Designing an antibody Fv against a gammaproteobacterial aminopeptidase

The site on this aminopeptidase from Gammaproteobacteria posed a problem of mixed chemistry. Its helices presented alanines, glycine and leucine for nonpolar packing, while arginines lay close to aspartates, so a charge that complemented one residue risked repelling its neighbour. All structures and binding effects described here were inferred by computation, not measured.

Target, possibly one domain of the enzyme: MGVSQPAKFGEDWSDERVRGYLDRQPPAGDNADFHVLYTAYKHMRADDFARFLGYFLEAGRDIEARNADGQRLRDVIASHPQSAAFVQLLDDTAA

Starting Fv: VH: QVQLVQSGAEVKKPGASVKVSCKASGYTFTNYYIHWVRQAPGQRLEWMGDIYPGIGETGYNQKFKGRVTITRDTSASTAYMELSSLRSEDTAVYYCARALVLDFDSWGQGTLVTVSS VL: DIVMTQSPLSLPVTPGEPASISCRSRQSGPEIILRLALAWYLQKPGQSPQLLIYKASNRASGVPDRFSGSGSGTDFTLKISRVEAEDVGVYYCFQGLPGSTTFGGGTKLEIK

This is the structural model for those sequences.
Amino acid sequence: MGVSQPAKFGEDWSDERVRGYLDRQPPAGDNADFHVLYTAYKHMRADDFARFLGYFLEAGRDIEARNADGQRLRDVIASHPQSAAFVQLLDDTAA
Amino acid sequence: QVQLVQSGAEVKKPGASVKVSCKASGYTFTNYYIHWVRQAPGQRLEWMGDIYPGIGETGYNQKFKGRVTITRDTSASTAYMELSSLRSEDTAVYYCARALVLDFDSWGQGTLVTVSS
Amino acid sequence: DIVMTQSPLSLPVTPGEPASISCRSRQSGPEIILRLALAWYLQKPGQSPQLLIYKASNRASGVPDRFSGSGSGTDFTLKISRVEAEDVGVYYCFQGLPGSTTFGGGTKLEIK
Repeated sequence: MGVSQPAKFGEDWSDERVRGYLDRQPPAGDNADFHVLYTAYKHMRADDFARFLGYFLEAGRDIEARNADGQRLRDVIASHPQSAAFVQLLDDTAA
Repeated sequence: QVQLVQSGAEVKKPGASVKVSCKASGYTFTNYYIHWVRQAPGQRLEWMGDIYPGIGETGYNQKFKGRVTITRDTSASTAYMELSSLRSEDTAVYYCARALVLDFDSWGQGTLVTVSS
Repeated sequence: DIVMTQSPLSLPVTPGEPASISCRSRQSGPEIILRLALAWYLQKPGQSPQLLIYKASNRASGVPDRFSGSGSGTDFTLKISRVEAEDVGVYYCFQGLPGSTTFGGGTKLEIK
């Protein structure tokens, strides 16, 4: 299992590091798929996130997973600054 | 209308550095990646690196062995690519291109950099 | 390391006839993202490249419907149903995933 870190300046993420985000454990009571999506969103560039989403879906995970407030990741990040690329990826892969 | 306007042609000697600018307009600069792609005469397109201007994160093609540095000035909606320790094989047209995610949907006009003694 | 293999390298075509260009990716990854990341660019003589096809099969804005893209996994094809003089140039495939951010070698389409 890889250690959670921000992407280092000037380096592409390895496939192993990207896949490792699938194993992130939620706080008690949180939806695991939502937690993994949100954790990936916070730490990845959009192109790394695209590859992550591919593995996420390949593992049968739920891109529409909701947090305790009933929001999907797409709903949570829609108002975030610089989120447009991630929103587009979520839309493209949910179709 | 989306536009990417690059700085003018440069002539450099081996060992020097060059810094090419790419001024963006017609869209929210911080929401789109800026990529740098070069093309030596008669050769294929070659990806050099990118930047996500909102947070300044970059990615680089390791072929350049740390010779490339990509930066931006968000107040000027401008990205920059600097290539150091120039060699004759760095003679190429250098392009900037915009991508929301994966696809380069707008390209600059290109900047010819000639490296000759 | 060569990640994208493109064929043919040179493609002389009689106007009005079809053309087909192949692209093979050596990338591994989930099928949906390999397809979403696959794009075709056209560089007309003396011009910057322009996006032609994205997500393997979607035409970019303003691209005529005689252009079509297809494929999945590692094998992708660009087809032109009836070549016109304005189609001359070099066609590049590209798959923009980390670790494979490179262009194909190009296919020079010429009118014969």

Numbering is sequential along each chain and follows no antibody scheme. Binder residues are marked VH or VL, and unmarked residues are the target's.

Our model suggested that VH Tyr33Arg + VH Thr58Ile + VH Val101Tyr greatly hindered recognition relative to the starting design. VH Tyr33 had packed against Ala46 and hydrogen-bonded to its backbone, the VH Thr58 backbone had bonded to Arg45, and VH Val101 had rested on Ala85, Gln88 and Leu89. The mutant could not be placed reliably. A positive charge near Arg45 or a ring crowding the helix may have been responsible.

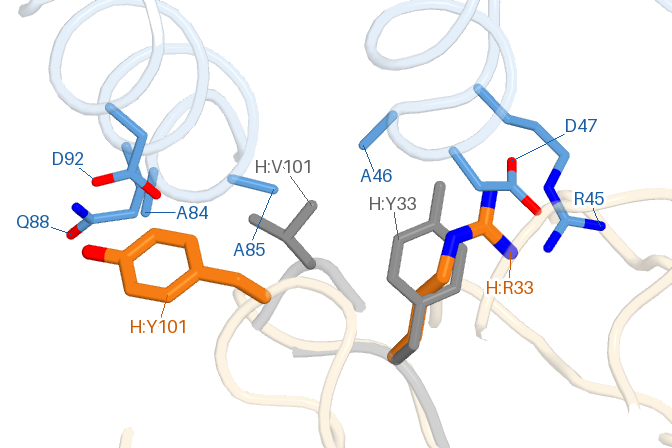
VH Val101Tyr and VH Tyr33Arg are overlaid on the earlier pose near Arg45, Ala46, Ala85 and Gln88, with old side chains gray, new ones orange and target residues blue. The close-ups each come from a single predicted structure, whose polar contacts are dashed; the text goes by what most predictions agree on, which may be fewer bonds.

Swapping in VH Val101Ile + VH Asp103Val + VL Pro98Thr left a weaker predicted binder, with an uncertain pose. Isoleucine added bulk where VH Val101 had met the helix, and threonine replaced a CDR-L3 proline that had lain against Asp12 and Asp47. VH Asp103 had made no lasting contact. The three effects could not be separated.

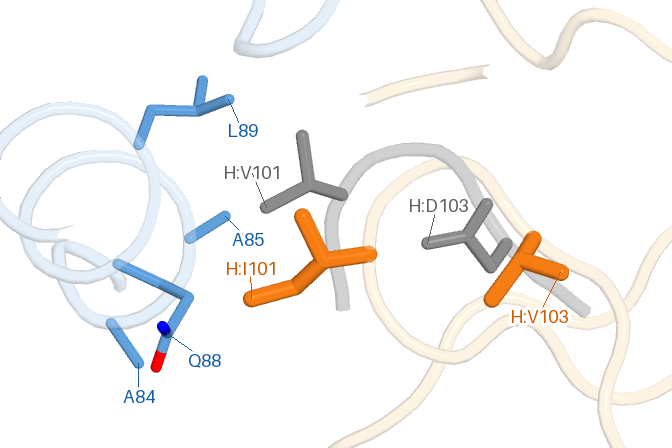
VH Val101Ile and VH Asp103Val are shown with Ala84, Ala85, Gln88 and Leu89.

VH Gly56Phe + VL Ile32Thr amounted to a large downgrade in modelled binding. The CDR-H2 glycine had not engaged the target, and the CDR-L1 isoleucine had only brushed Gly54, Leu57 and Thr93. With no dependable pose for the mutant, such light contacts explained little.

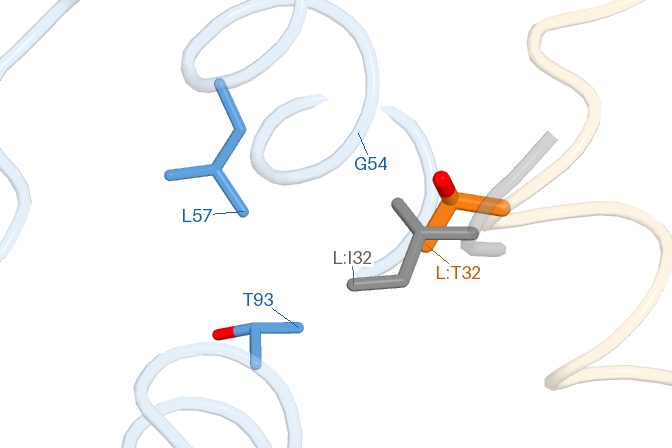
VL Ile32Thr is overlaid on the earlier pose beside Gly54, Leu57 and Thr93.

With VH Asp50Glu + VH Leu102Pro + VL Ser28Asn, predicted affinity fell sharply. Only VH Asp50 had held a steady contact, a salt bridge to Arg45 made close to Asp47. A longer acid may have fitted poorly between those charges, or proline may have distorted CDR-H3, but no trustworthy pose emerged to settle it.

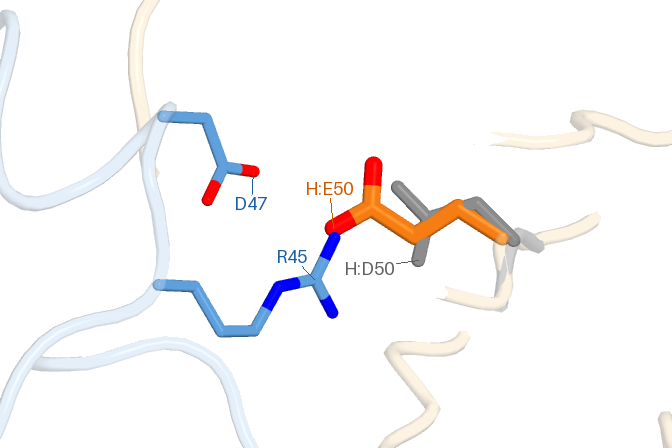
VH Asp50Glu is overlaid on the earlier pose beside Arg45 and Asp47.

The model suggested that VH Thr30Ser left recognition about the same. Both residues grazed Gln82 from CDR-H1, so the threonine methyl seemed dispensable. VL Ile33 gained packing against Arg51 without evident benefit, and the starting design remained the running best.

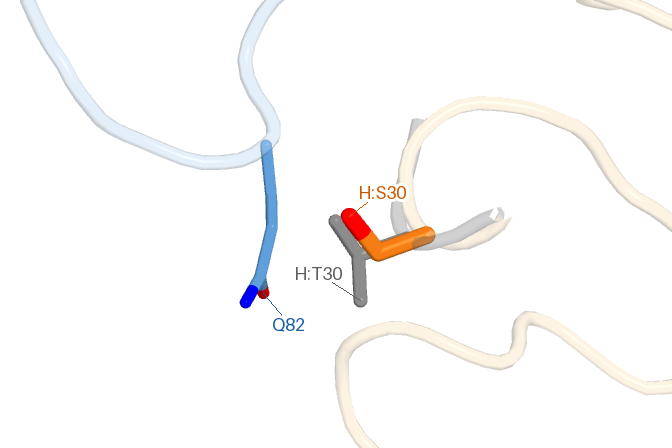
VH Thr30Ser is shown with Gln82.

Introducing VH Gly56Pro + VL Gly99Asp gave a much weaker predicted binder, whose position on the target was unresolved. VL Gly99 had lightly touched Asp12, so an aspartate there may have been repelled. Either mutation could also have restricted a loop shape that depended on glycine.

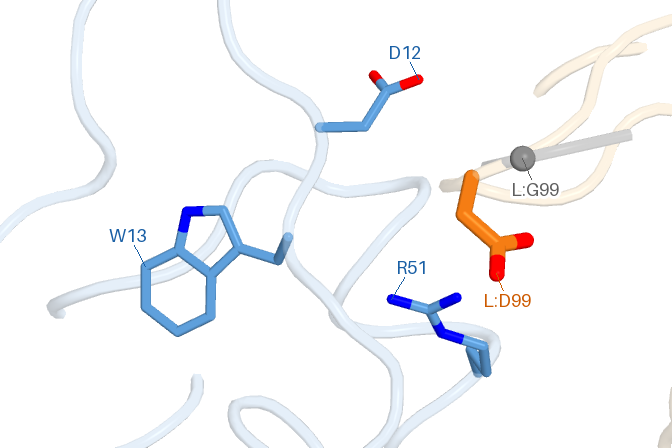
VL Gly99Asp is overlaid on the earlier pose near Asp12, Trp13 and Arg51.

VH Asp103His was an upgrade to predicted binding and became the running best. Neither residue at this CDR-H3 position made steady contact with the target. Nearby, VH Val101 traded packing on Gln88 for Ala46, while VL Lys55 stopped packing against Asp92. The benefit was presumably indirect, perhaps through loop shape or the removal of a negative charge facing an acid-rich site.

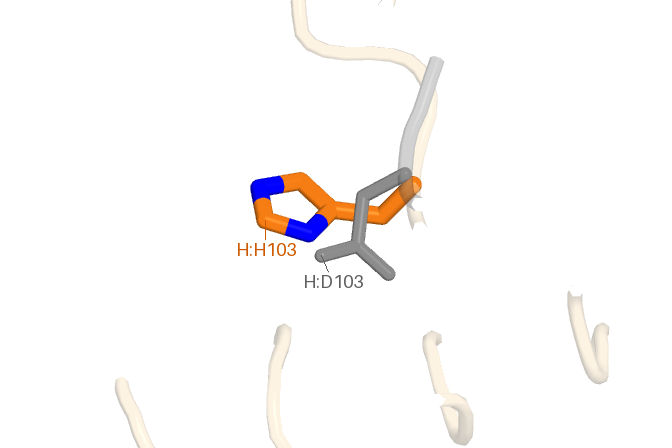
VH Asp103His is shown with no target residue close enough to draw.

With VH Tyr52Gln + VH Gly56Lys + VL Ile33Leu, expected affinity decreased. VH Tyr52 had packed against Gln82 and bonded to its backbone, and glutamine did neither. The lysine skimmed Phe9, as the glycine had. VL Leu33 kept Ala50 but exchanged Gly54 for Arg51, and VL Ile32 picked up Leu57. Losing the hold on Gln82 was a plausible cause, though it was not tested alone.

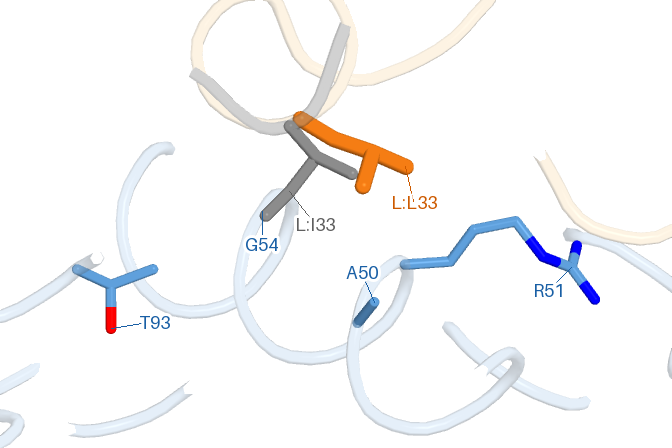
VL Ile33Leu is shown with Ala50, Arg51, Gly54 and Thr93.

Our model indicated that VH Leu100Val severely hindered recognition. This CDR-H3 leucine had covered Ala84, Ala85 and Gln88, and the mutant had no reliable pose. Alanines leave a low, nonpolar patch on a helix, and the shorter, β-branched valine probably could not reach across it.

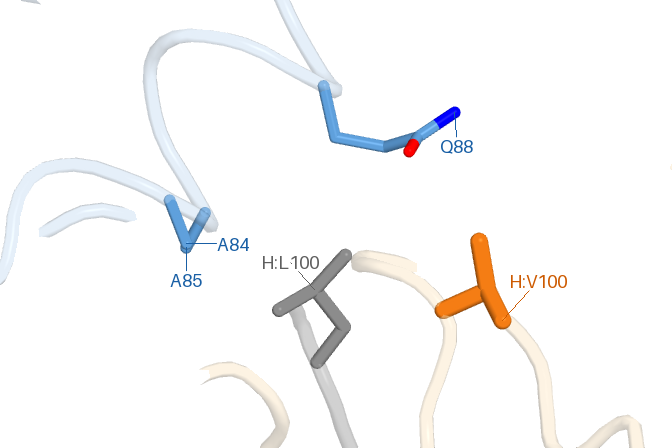
VH Leu100Val is shown with Ala84, Ala85 and Gln88.

Swapping in VH Ile34Met left a roughly equal predicted binder, and the running best stood. Neither side chain engaged the target, consistent with a CDR-H1 position that usually points into the antibody core.

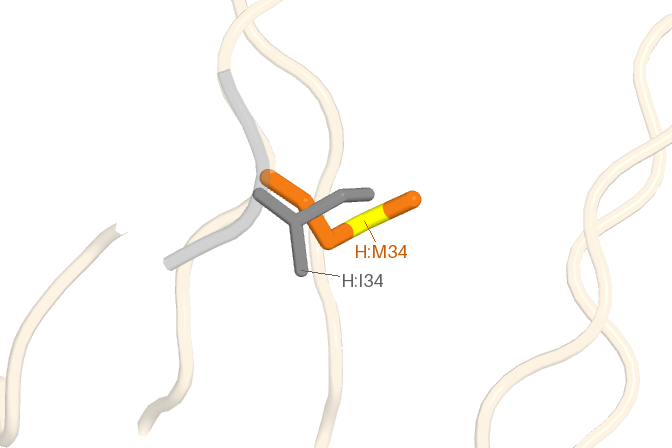
VH Ile34Met is shown with no target residue within drawing range.

VH Ile34Met + VH Leu100Trp + VL Pro98Arg counted as an upgrade to modelled binding, and all three were carried forward. The methionine still made no steady contact, while the tryptophan laid a broader surface over Ala84, Ala85 and Gln88. Where VL Pro98 had met Asp12 and Arg51, the arginine packed against Asp47 and Arg45, despite sharing the latter's charge.

The pose also shifted. VH Lys19 bonded to Ser4, VH Gly56 paired backbones with Lys8, and VH Tyr33 packed against Arg45, while VH Tyr52 lost its bond to the Gln82 backbone and VH Val101 left Ala46. Since the methionine had been neutral alone, the gain probably came from the tryptophan, the arginine or both.

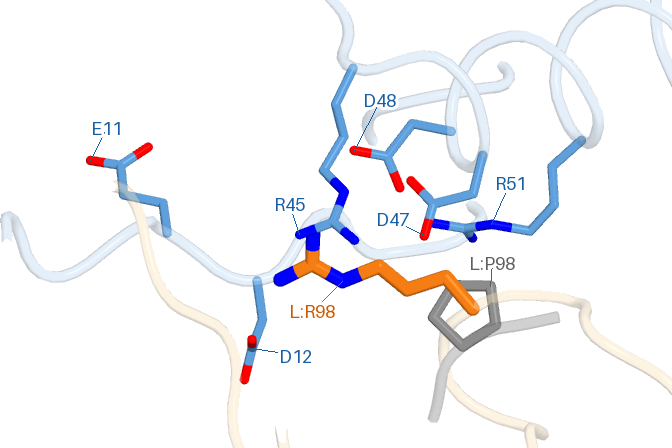
VL Pro98Arg is shown with Glu11, Asp12, Arg45, Asp47, Asp48 and Arg51.

With VH Trp100Asp, computed affinity decreased. Aspartate gave up Ala84 and Ala85 and scarcely reached Gln88, which VH Val101 also released. Together with the valine mutant, this suggested that the patch needed a large hydrophobic partner. Alanine methyls offer a carboxylate nothing in return for shedding its water.

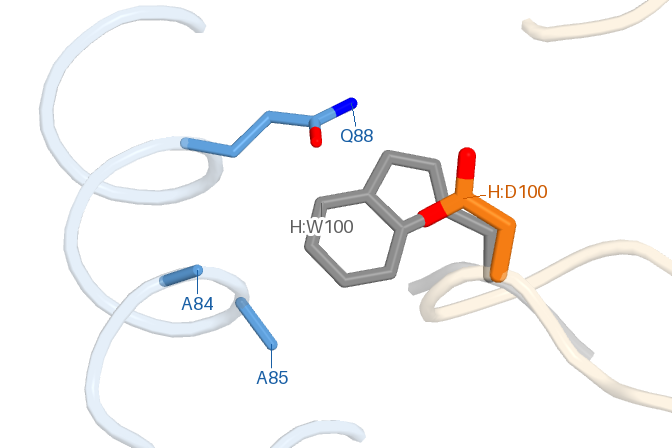
VH Trp100Asp is shown with Ala84, Ala85 and Gln88.

The model suggested that VH Tyr33Glu + VH Thr58Leu strongly hindered recognition. Glutamate kept the packing on Arg45 and added a salt bridge to it, but also sat near Asp47. VH Thr58 had hydrogen-bonded to the backbones of Lys8 and Gly10, whereas leucine simply leaned on Ala7 and Phe9. Other VH contacts with Val3, Gln5 and Gln82 disappeared, although VL Ile32 gained Gly54, Leu57 and Glu58. Repulsion and lost hydrogen bonds may have outweighed the new bridge.

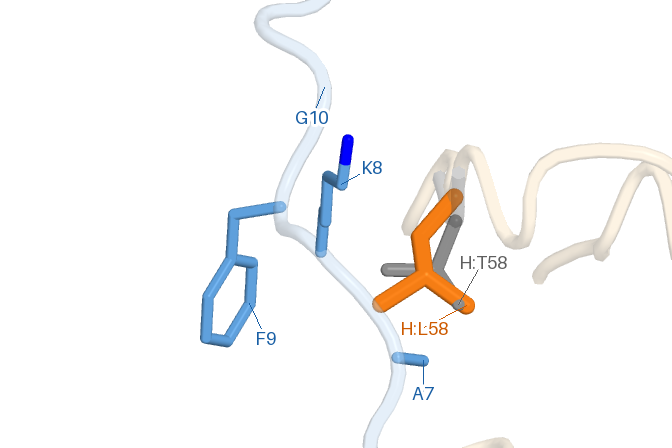
VH Thr58Leu is shown with Ala7, Lys8, Phe9 and Gly10.

Substituting VH Asp50Gly left a weaker predicted binder. Glycine removed both the salt bridge to Arg45 and the unfavorable approach to Asp47. The pose moved, and VH contacts with Ser4, Lys8 and Gly10 were lost. At this position the bridge appeared to be worth more than the repulsion cost.

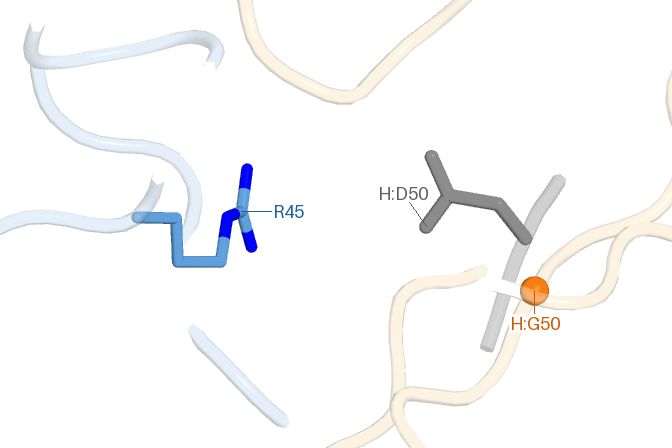
VH Asp50Gly is shown with Arg45.

VL Leu36Lys was a large downgrade to predicted binding. The CDR-L1 leucine had packed against Asp92. Lysine kept that contact and added a hydrogen bond to the Asp92 backbone, but formed no salt bridge, and the shifted pose lost the VH bonds to Ser4 and Lys8. The local contacts did not explain the drop. One possibility was the cost of partly burying another positive charge by an aspartate that VL Lys55 had paired with from the start.

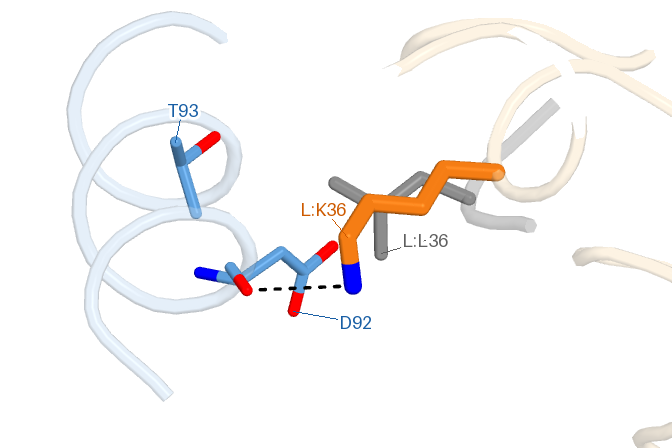
VL Leu36Lys is shown with Asp92 and Thr93.

With VH Tyr52Leu + VL Ile33Trp, predicted affinity increased, and this mutant became the running best. VH Leu52 only grazed Gln82, where tyrosine had packed and hydrogen-bonded. VL Ile33 had lain on Ala50 and Gly54, and the tryptophan covered Ala50 and Arg51, a residue well suited to an aromatic face. As the pose shifted, VL Leu97 packed against Asp47, VL Arg98 formed a salt bridge with it, and VH Asp50 moved clear of its charge. The bonds to Ser4 and Lys8 were lost here too, so they seemed inessential. The gain may have come from this better fit around Asp47, but neither mutation was isolated.

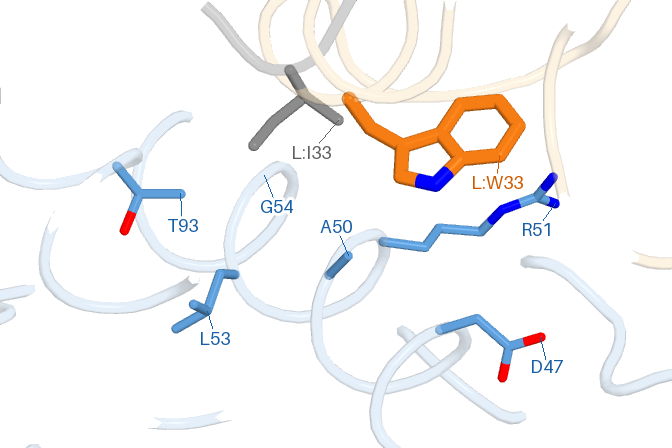
VL Ile33Trp is shown with Asp47, Ala50, Arg51, Leu53, Gly54 and Thr93.

Our model suggested that VH Tyr33Gln + VH Thr58Asp + VL Glu31Arg greatly hindered recognition. Glutamine kept Arg45 and also touched Asp47, and VL Arg31 preserved the backbone bond to Glu58. VH Asp58, however, lost the backbone pairing with Gly10 and merely brushed it and Glu11. The altered pose put VH Asp50 near Asp47 and VH Glu57 near Asp48. Although VH Leu52 gained Arg45, VH Thr30 lost its bond to Gln82, and VH Trp100 and VH Val101 both left Gln88. Crowded acids and looser helix packing plausibly accounted for the result.

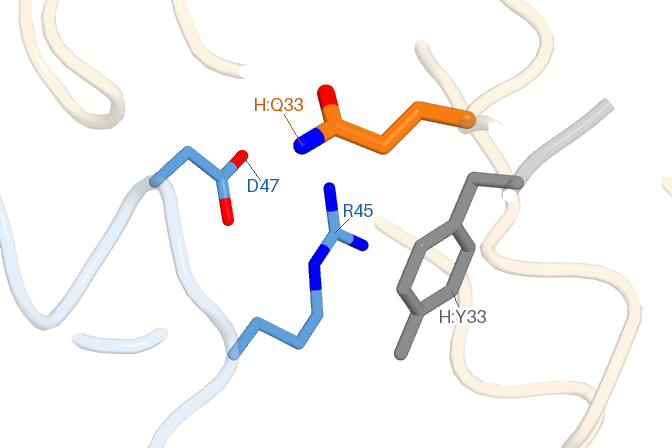
VH Tyr33Gln is shown with Arg45 and Asp47.

The overall best design carried VH Ile34Met + VH Tyr52Leu + VH Leu100Trp + VH Asp103His + VL Ile33Trp + VL Pro98Arg. It was predicted to bind far better than the start, with a confidently modelled interface.

Final Fv: VH: QVQLVQSGAEVKKPGASVKVSCKASGYTFTNYYMHWVRQAPGQRLEWMGDILPGIGETGYNQKFKGRVTITRDTSASTAYMELSSLRSEDTAVYYCARAWVLHFDSWGQGTLVTVSS VL: DIVMTQSPLSLPVTPGEPASISCRSRQSGPEIWLRLALAWYLQKPGQSPQLLIYKASNRASGVPDRFSGSGSGTDFTLKISRVEAEDVGVYYCFQGLRGSTTFGGGTKLEIK

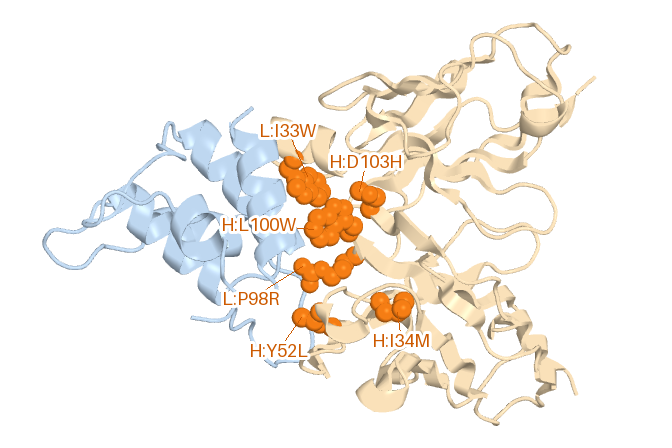
The final complex is shown with the target pale blue, the binder pale orange and side chains that differ from the start as orange spheres.

Overall, the predictions favored hydrophobic cover on the helices. That meant a large side chain at VH 100 over Ala84, Ala85 and Gln88, with VH Val101 beside it reaching Leu89, and leucine at VL 36 against Asp92, whose charge was met by VL Lys55. VL Pro30 and VL Trp33 covered the stretch from Ala50 to Glu58. At the charged cluster, they favored VH Asp50 for Arg45 and VL Arg98 for Asp47 and Asp48, though this arginine and both tryptophans were only introduced alongside other mutations. Just off the interface, histidine was preferred to aspartate at VH 103.

The predictions argued against short or acidic residues at VH 100, lysine at VL 36 and removal of the acid at VH 50. Less directly, the combined mutants favored keeping VH Tyr33 against Arg45, VH Thr58 paired with the target backbone and the glycines at VH 56 and VL 99, and avoiding extra negative charge near Asp12, Asp47 and Asp48.